# Fitting a nanobody to a helix and a tail

How does a binder grip a surface where greasy and charged side chains sit side by side? This site, on a YdhG-like domain-containing protein from Actinomycetes, mixes tyrosine and small hydrocarbon groups with glutamates, arginines and lysine, on helices next to the N-terminal tail. Covering hydrocarbon is generally favorable, but taking water away from a charge is costly unless a polar partner replaces it.

Target sequence: MTMNRNSEVDAFMETVGHPQKEAVEYLRAVILEAEPELTEQVKWNAPSFCRDGTDRITFQLKSRDVQLIFHRGVAVKDDAATFSFEDPSGLLKWRTADRGLVTFKDLDDIKAHEEAFVGLVGRWVRA

Starting nanobody sequence: DVQLQASGGGSVQAGGSLRLSCVASQNTSSIFAMGWYRQVPGSQRERVALIVGAVTGYAGSVEGRFTISRDNAKNSIYLQMNNLKPEDSAVYYCRALDRPPYWGQGTQVTVSS

The two are predicted to dock like this:
Amino acid sequence: MTMNRNSEVDAFMETVGHPQKEAVEYLRAVILEAEPELTEQVKWNAPSFCRDGTDRITFQLKSRDVQLIFHRGVAVKDDAATFSFEDPSGLLKWRTADRGLVTFKDLDDIKAHEEAFVGLVGRWVRA
Amino acid sequence: DVQLQASGGGSVQAGGSLRLSCVASQNTSSIFAMGWYRQVPGSQRERVALIVGAVTGYAGSVEGRFTISRDNAKNSIYLQMNNLKPEDSAVYYCRALDRPPYWGQGTQVTVSS
Repeated sequence: MTMNRNSEVDAFMETVGHPQKEAVEYLRAVILEAEPELTEQVKWNAPSFCRDGTDRITFQLKSRDVQLIFHRGVAVKDDAATFSFEDPSGLLKWRTADRGLVTFKDLDDIKAHEEAFVGLVGRWVRA
Repeated sequence: DVQLQASGGGSVQAGGSLRLSCVASQNTSSIFAMGWYRQVPGSQRERVALIVGAVTGYAGSVEGRFTISRDNAKNSIYLQMNNLKPEDSAVYYCRALDRPPYWGQGTQVTVSS
């Protein structure tokens, strides 16, 4: 097994019929390259990236857009109401105090924001 | 583990071109993602190009000038570098992203005046 990639996620992606599957796979590679301490698994019918046993970033594959949920896992956090995280890139759209969504229209949109997204990922997984 | 060794560097004048090669120690058809990186002394290594399946991506500083490609029949990836600038001078490395890093010695590119 590689330190950074999971063959079960590879097998899952082979079966996925998402209209922008190539863009999803590109962004998956970008995340794994940028944050070598993340692991990945299949959760909620999508690739999910974990740190310290907690899923932190998970693809949302039900939209035709390329979407990622930034979150702190399924457990209710006792600091959720006071959680604070700054996103100067504007990519992250908050759904709750500690859960947000990043949406890319297509591969060109990903490439146009790749540097900012990588920075966001790094700050998020350490928060 | 996959070991990739970069070669093809050299000295060129600004505006010139070079083609770097990177040969893998094993079959590259099973490698999901590969990239080219560069490092100047005293700085962190930066990614300049990435290929994932058929999709390519580039650092902004090289976009439009560099082209990454792969040839699985030769277990190789390439970096075509056009319109080179002195700022492109660095040691260049290649890596399989779905494997532990193996940087090797790299290949020096020097772009003058």

Residues are numbered sequentially along each chain, without an antibody numbering scheme. All structures and binding outcomes here come from computation, and none is measured. Each mutant is made from, and compared with, the best design so far, called the working design.

At the start, the binder's CDR1 and CDR2 loops lie along the target helix running through Glu22, Tyr26 and Ala29. Framework residues meet the target's Glu33 and Glu114, and CDR3 approaches the tail around Arg5.

## The helix face and its rim

Against the working design, V52Y likely loses on binding by a wide margin. The binder's Val52, in CDR2, nestles against the target's Glu25, Tyr26 and Ala29. With tyrosine there, the binder has no reliable modelled placement, so the new contacts are unknown. A space that fits valine is probably too shallow for an aromatic ring.

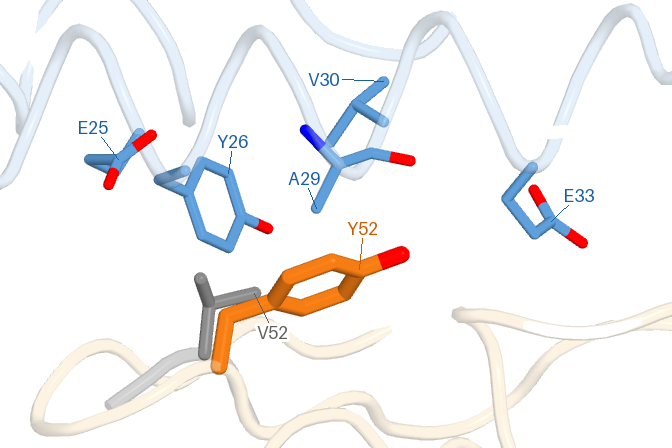
V52Y, laid onto the earlier design's pose beside target Glu25, Tyr26, Ala29, Val30 and Glu33, with the old side chain gray, the new one orange and target residues blue. Only one of the repeated predictions is pictured each time, with dashes for its possible hydrogen bonds; the discussion ignores those that don't recur across predictions.

With A33L, the binder likely ranks far below the working design. Its Ala33, in CDR1, only grazes the target's Ala29, which might suggest room to grow. Yet leucine leaves the binding position uncertain. A light contact need not mean that there is a cavity to fill.

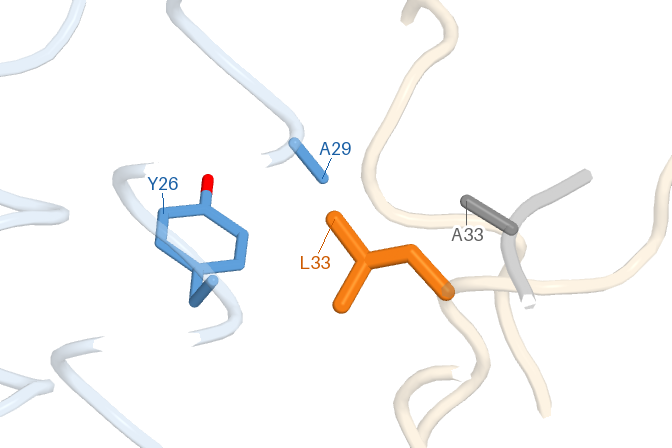
A33L with target Tyr26 and Ala29.

As far as predicted binding goes, A33Y is severely detrimental. Again the light touch on the target's Ala29 gives way to a complex that cannot be modelled with confidence. Since both an aliphatic and an aromatic replacement fare badly, size is the likeliest problem.

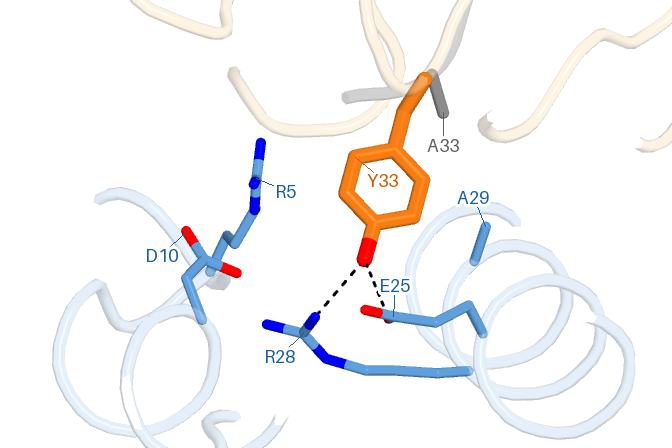
A33Y with target Arg5, Asp10, Glu25, Arg28 and Ala29.

According to the prediction, T56Y+P100A makes the binder no better or worse at holding the target. Binder position 56, in CDR2, hydrogen bonds to the target's Lys111 through its backbone, which tyrosine does just as threonine did. In CDR3, Pro100 brushes the target's Met3, while Ala100 brushes Thr2. The starting sequence remains the working design.

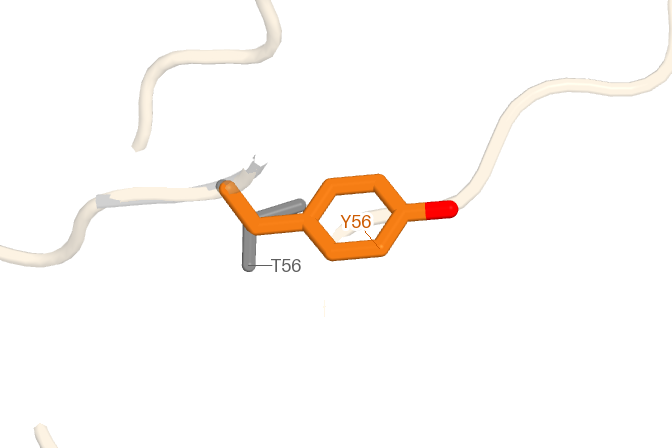
T56Y, with no target residue close enough to be drawn.

One would expect the F32Y mutant to bind about as tightly as the working design. The binder's Phe32, in CDR1, rests against the target's Arg5, Glu25 and Ala29, whereas tyrosine keeps only Glu25. The contacts do not explain why this narrower footprint costs nothing apparent. The mutation is not kept.

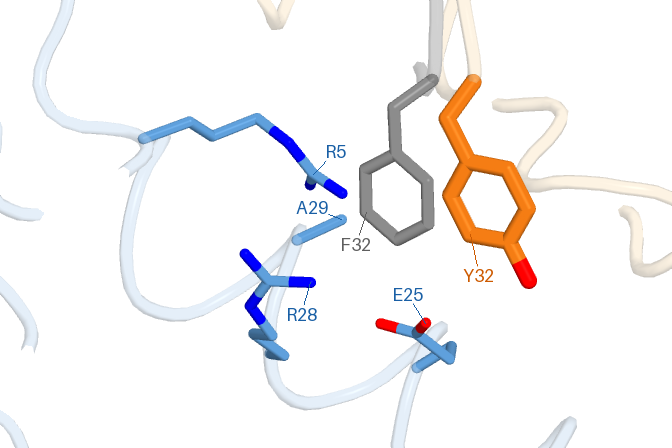
F32Y with target Arg5, Glu25, Arg28 and Ala29.

## CDR1, CDR3 and the target's tail

Against the working design, P100A alone likely wins on binding. The binder's faint contact again moves from the target's Met3 to Thr2, and its Phe32 now also reaches the target's Arg28. Proline restricts the backbone, so removing it may let CDR3 and its neighbors settle more comfortably. The earlier tie suggests that T56Y cancels this benefit. P100A enters the working design.

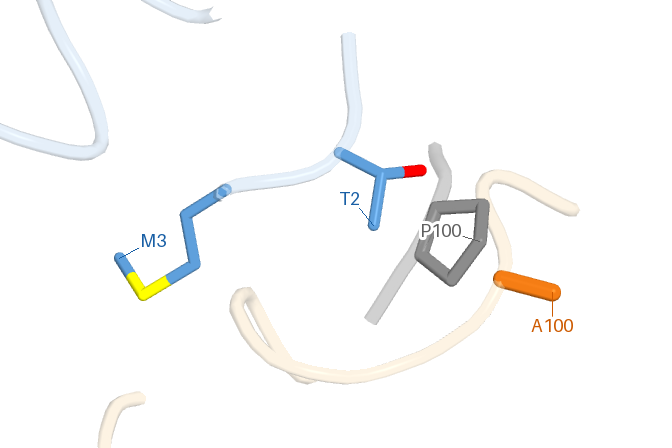
P100A with target Thr2 and Met3.

With S30T, the binder likely ranks alongside the working design. Its Ser30, in CDR1, skims the target's Arg5, and threonine makes no lasting contact. Adding a methyl group at such a peripheral position seems to matter little, and the working design stays as it is.

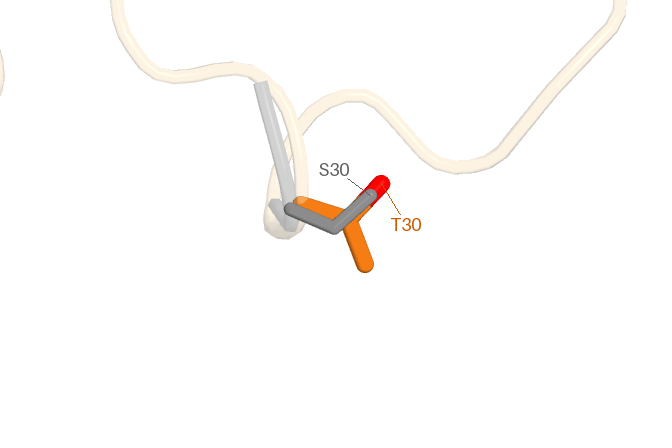
S30T, with no target residue near enough to be shown.

For predicted binding, P101E is detrimental. The binder's Pro101, in CDR3, lightly meets the target's Met1 and Thr2, while glutamate lies more firmly against Met1 and Met3. The binder's Arg95 gains a salt bridge to the target's Glu33 but loses its hydrogen bond to the Met1 backbone. The binder's Phe32 also leaves target Met3, and its Leu50 leaves target Tyr26. Those losses, with a carboxylate placed among methionines, plausibly outweigh the new ion pair.

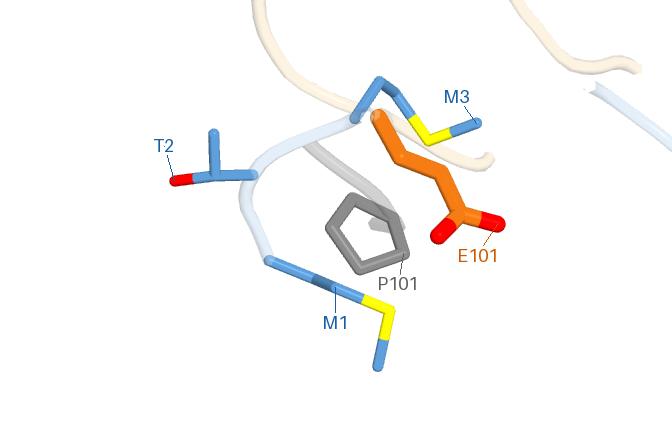
P101E with target Met1, Thr2 and Met3.

According to the prediction, F32Y now makes the binder much worse at holding the target. With P100A in place, the binder's Phe32 lies against the target's Met3, Arg5, Arg28 and Ala29. Tyrosine gives these up and touches only Glu25. The ring seems to have more to lose in this background, a reminder that a neutral result belongs to the sequence in which it is found.

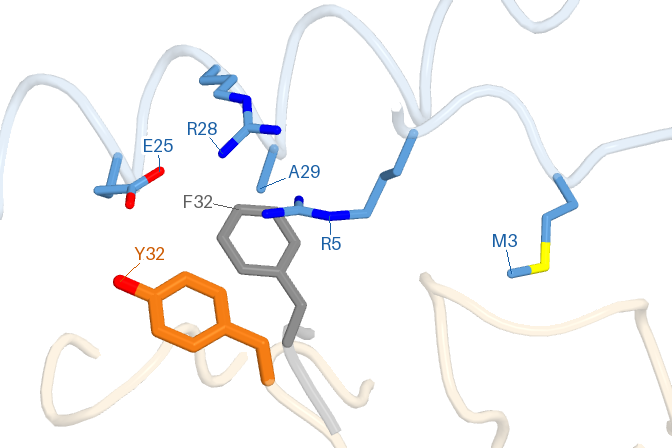
F32Y with target Met3, Arg5, Glu25, Arg28 and Ala29.

One would expect the S30T+D98Y mutant to bind more tightly than the working design. Binder position 30 again loses its slight contact with the target's Arg5. In CDR3, Asp98 touches the target's Met3 and forms a salt bridge with Arg5, while Tyr98 holds Arg5 by a backbone hydrogen bond instead. The binder's Leu50 spreads onto the target's Val30 and Glu33, and its Arg95 also meets Glu33. In exchange, its Arg47 lets go of Glu33 and its Phe32 leaves Met3.

Because S30T alone ties in the same background, the gain points to D98Y. Exposed salt bridges compete with water and often contribute little, so trading them for a closer fit on the helix may pay. Both mutations are carried forward.

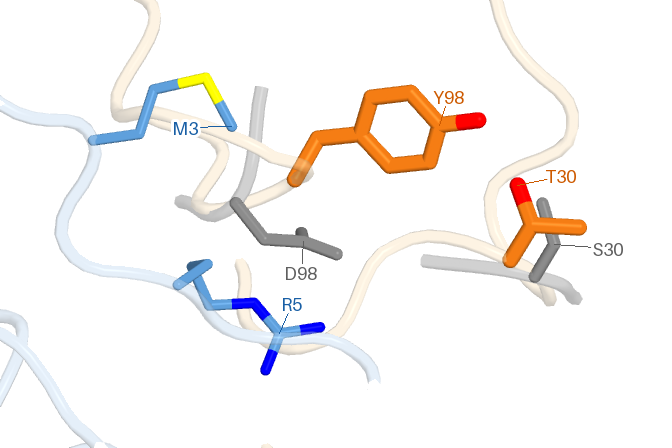
D98Y and S30T with target Met3 and Arg5.

## Around the target's Tyr26 and Glu25

Against the working design, G57I likely loses heavily on binding. The binder's Gly57, in CDR2, sits just within reach of the target's Tyr26, and isoleucine leaves no dependable model of the complex. Glycine may be what allows the loop to come so close to that ring.

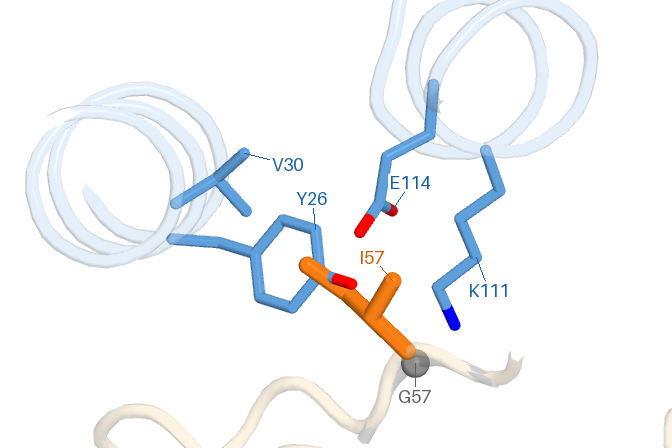
G57I, laid onto the earlier design's pose, with target Tyr26, Val30, Lys111 and Glu114.

With G57Y, the binder likely ranks below the working design. Where glycine only grazes the target's Tyr26, tyrosine leans on Tyr26 and Leu107 and hydrogen bonds to the Glu22 backbone. But the whole binder shifts. Its Arg47 gains polar links to the target's Tyr26 and Glu33, and its Phe32 reaches target Leu32, while Leu50 comes off target Val30 and Glu33 and Val52 comes off Tyr26. Bulk at position 57 appears to fit only at the expense of the existing packing.

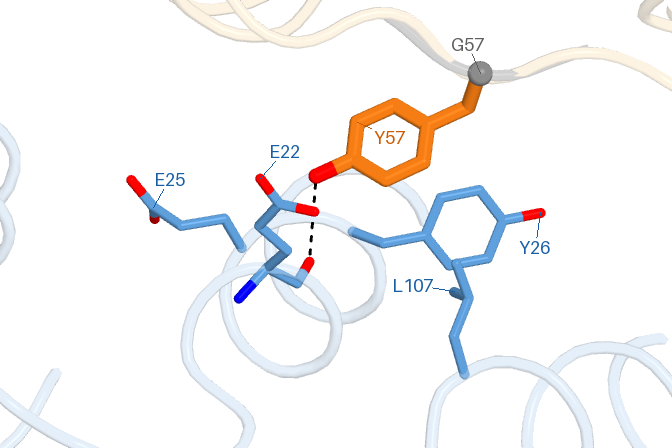
G57Y, with the old binder laid onto the new pose, beside target Glu22, Glu25, Tyr26 and Leu107.

In terms of predicted binding, V55Q is strongly detrimental. The binder's Val55, in CDR2, fits against the target's Glu22, Tyr26 and Leu107. Glutamine keeps Glu22 and Leu107 and adds hydrogen bonds to Glu22 and Lys111, but loses Tyr26. These bonds probably just replace bonds to water, making them poor compensation for hydrocarbon covering an aromatic ring.

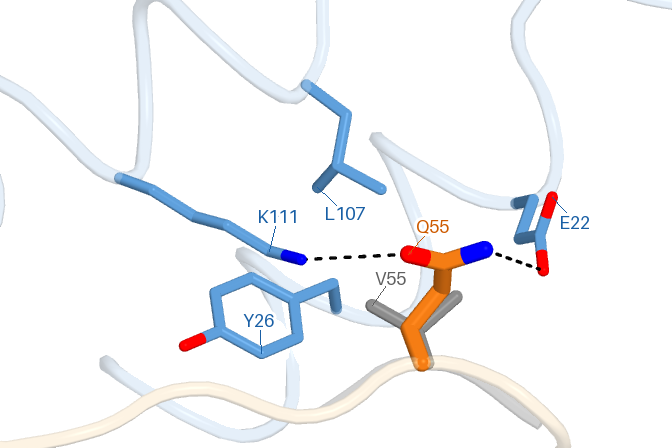
V55Q with target Glu22, Tyr26, Leu107 and Lys111.

According to the prediction, L50W+R99E leaves the binder far worse at holding the target. Its Leu50, in CDR2, spans the target's Tyr26, Ala29, Val30 and Glu33, whereas the larger tryptophan meets only Tyr26. In CDR3, Arg99 brushes the target's Met3, Asn4 and Arg5, while glutamate settles on Met3 without pairing with Arg5. The binder's Leu97 also loses that arginine. Reduced helix coverage is a plausible cause, but the two mutations' effects cannot be separated.

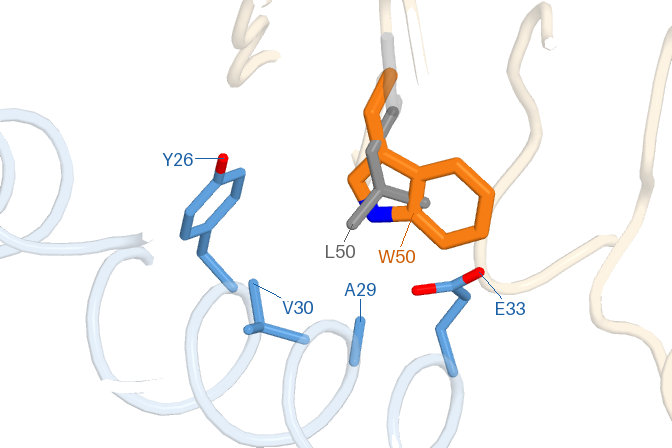
L50W with target Tyr26, Ala29, Val30 and Glu33.

One would expect F32Y, in the present working design, to bind the target much more weakly. Tyrosine contacts and hydrogen bonds to the target's Glu25, but abandons phenylalanine's contacts with Arg5, Arg28 and Ala29. In each background tried, the hydroxyl seems to draw the ring toward Glu25, and the predicted penalty appears in those where Phe32 has reached Arg28.

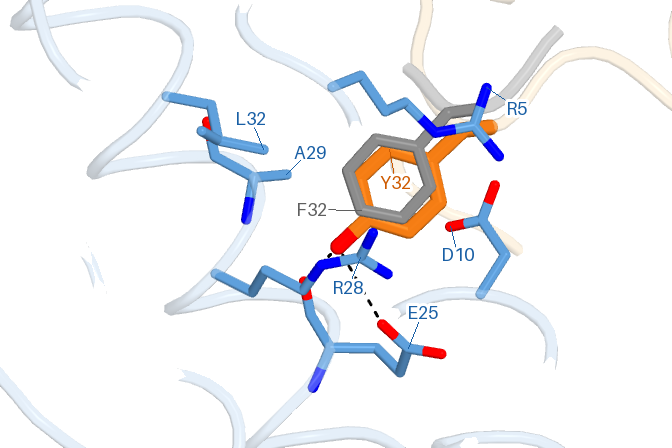
F32Y with target Arg5, Asp10, Glu25, Arg28, Ala29 and Leu32.

## Between the tail and the target's Pro36

Against the working design, P101L likely wins on binding. The binder's Pro101 now only skims the target's Asn4, while leucine stretches across Asn4, Glu33 and Pro36. Backbone hydrogen bonds appear from the binder's Thr30 to target Arg5 and from its Arg99 to target Asn4, and its Phe32 regains target Glu25. Contacts from binder Arg95 to target Glu33 and from Leu97 to Arg5 drop away. Leucine seems to bridge the tail and the folded body of the target, with no charge to bury. P101L joins the working design.

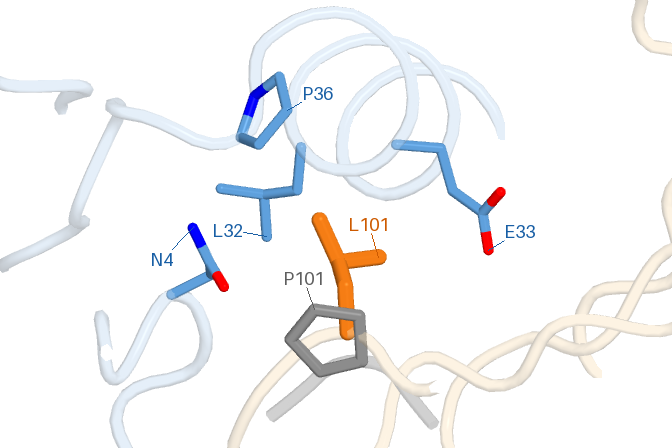
P101L with target Asn4, Leu32, Glu33 and Pro36.

With L101V, the binder likely ranks far below the working design. Valine is a carbon shorter and branches next to the backbone, and it merely brushes the target's Met1 and Pro36 where leucine spans Asn4, Glu33 and Pro36. The hydrogen bond from binder Thr30 to target Arg5 goes too, and gains at binder Arg95, Leu97 and Ala100 do not compensate. This position appears to need reach as well as hydrophobicity, so leucine stays.

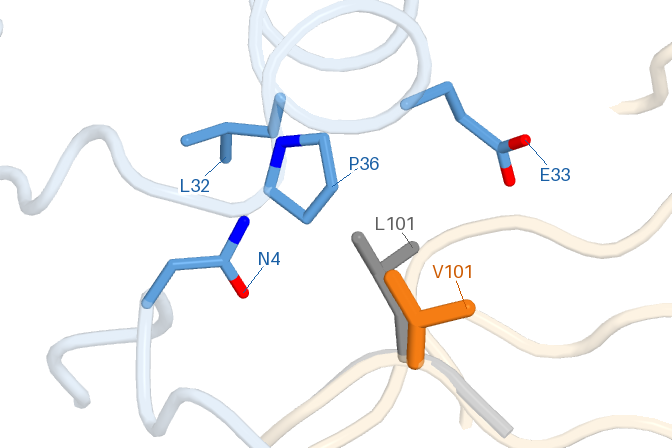
L101V with target Asn4, Leu32, Glu33 and Pro36.

## What the target asks of a binder

The best design carries S30T+D98Y+P100A+P101L. It is predicted to bind far better than the starting nanobody, and its interface is modelled with confidence.

Final sequence: DVQLQASGGGSVQAGGSLRLSCVASQNTSTIFAMGWYRQVPGSQRERVALIVGAVTGYAGSVEGRFTISRDNAKNSIYLQMNNLKPEDSAVYYCRALYRALYWGQGTQVTVSS

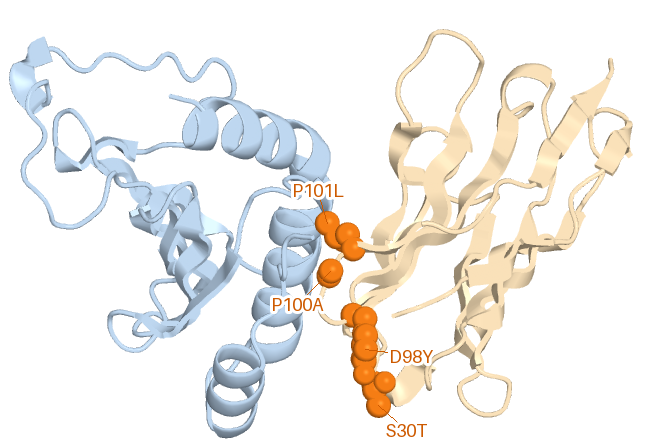
The whole final complex, with the target pale blue, the binder pale orange and the side chains that differ from the start as orange spheres.

On the helix, the predictions favor modest hydrophobic side chains: binder Leu50, Val52 and Val55 around the target's Tyr26, and an unsubstituted Phe32 over the target's Arg5, Glu25, Arg28 and Ala29. Binder positions 33 and 57 do best left as alanine and glycine. Polar anchors persist around this core, with binder Tyr37 bonding to target Glu33, Arg47 to Glu114 and the Thr56 backbone to Lys111.

Near the tail, the predictions favor tyrosine at binder position 98, alanine at 100, and a leucine at 101 that reaches from the target's Asn4 to Pro36. Here the hydrogen bonds to the target's Asn4 and Arg5 involve backbone atoms, and the starting salt bridge to Arg5 appears dispensable.

The predictions argue against added bulk at binder positions 33, 52 and 57, polar replacements at 32 and 55, and an acidic or shorter side chain in place of Leu101. Above all, they discourage gaining a hydrogen bond or salt bridge at the price of close packing on the helix.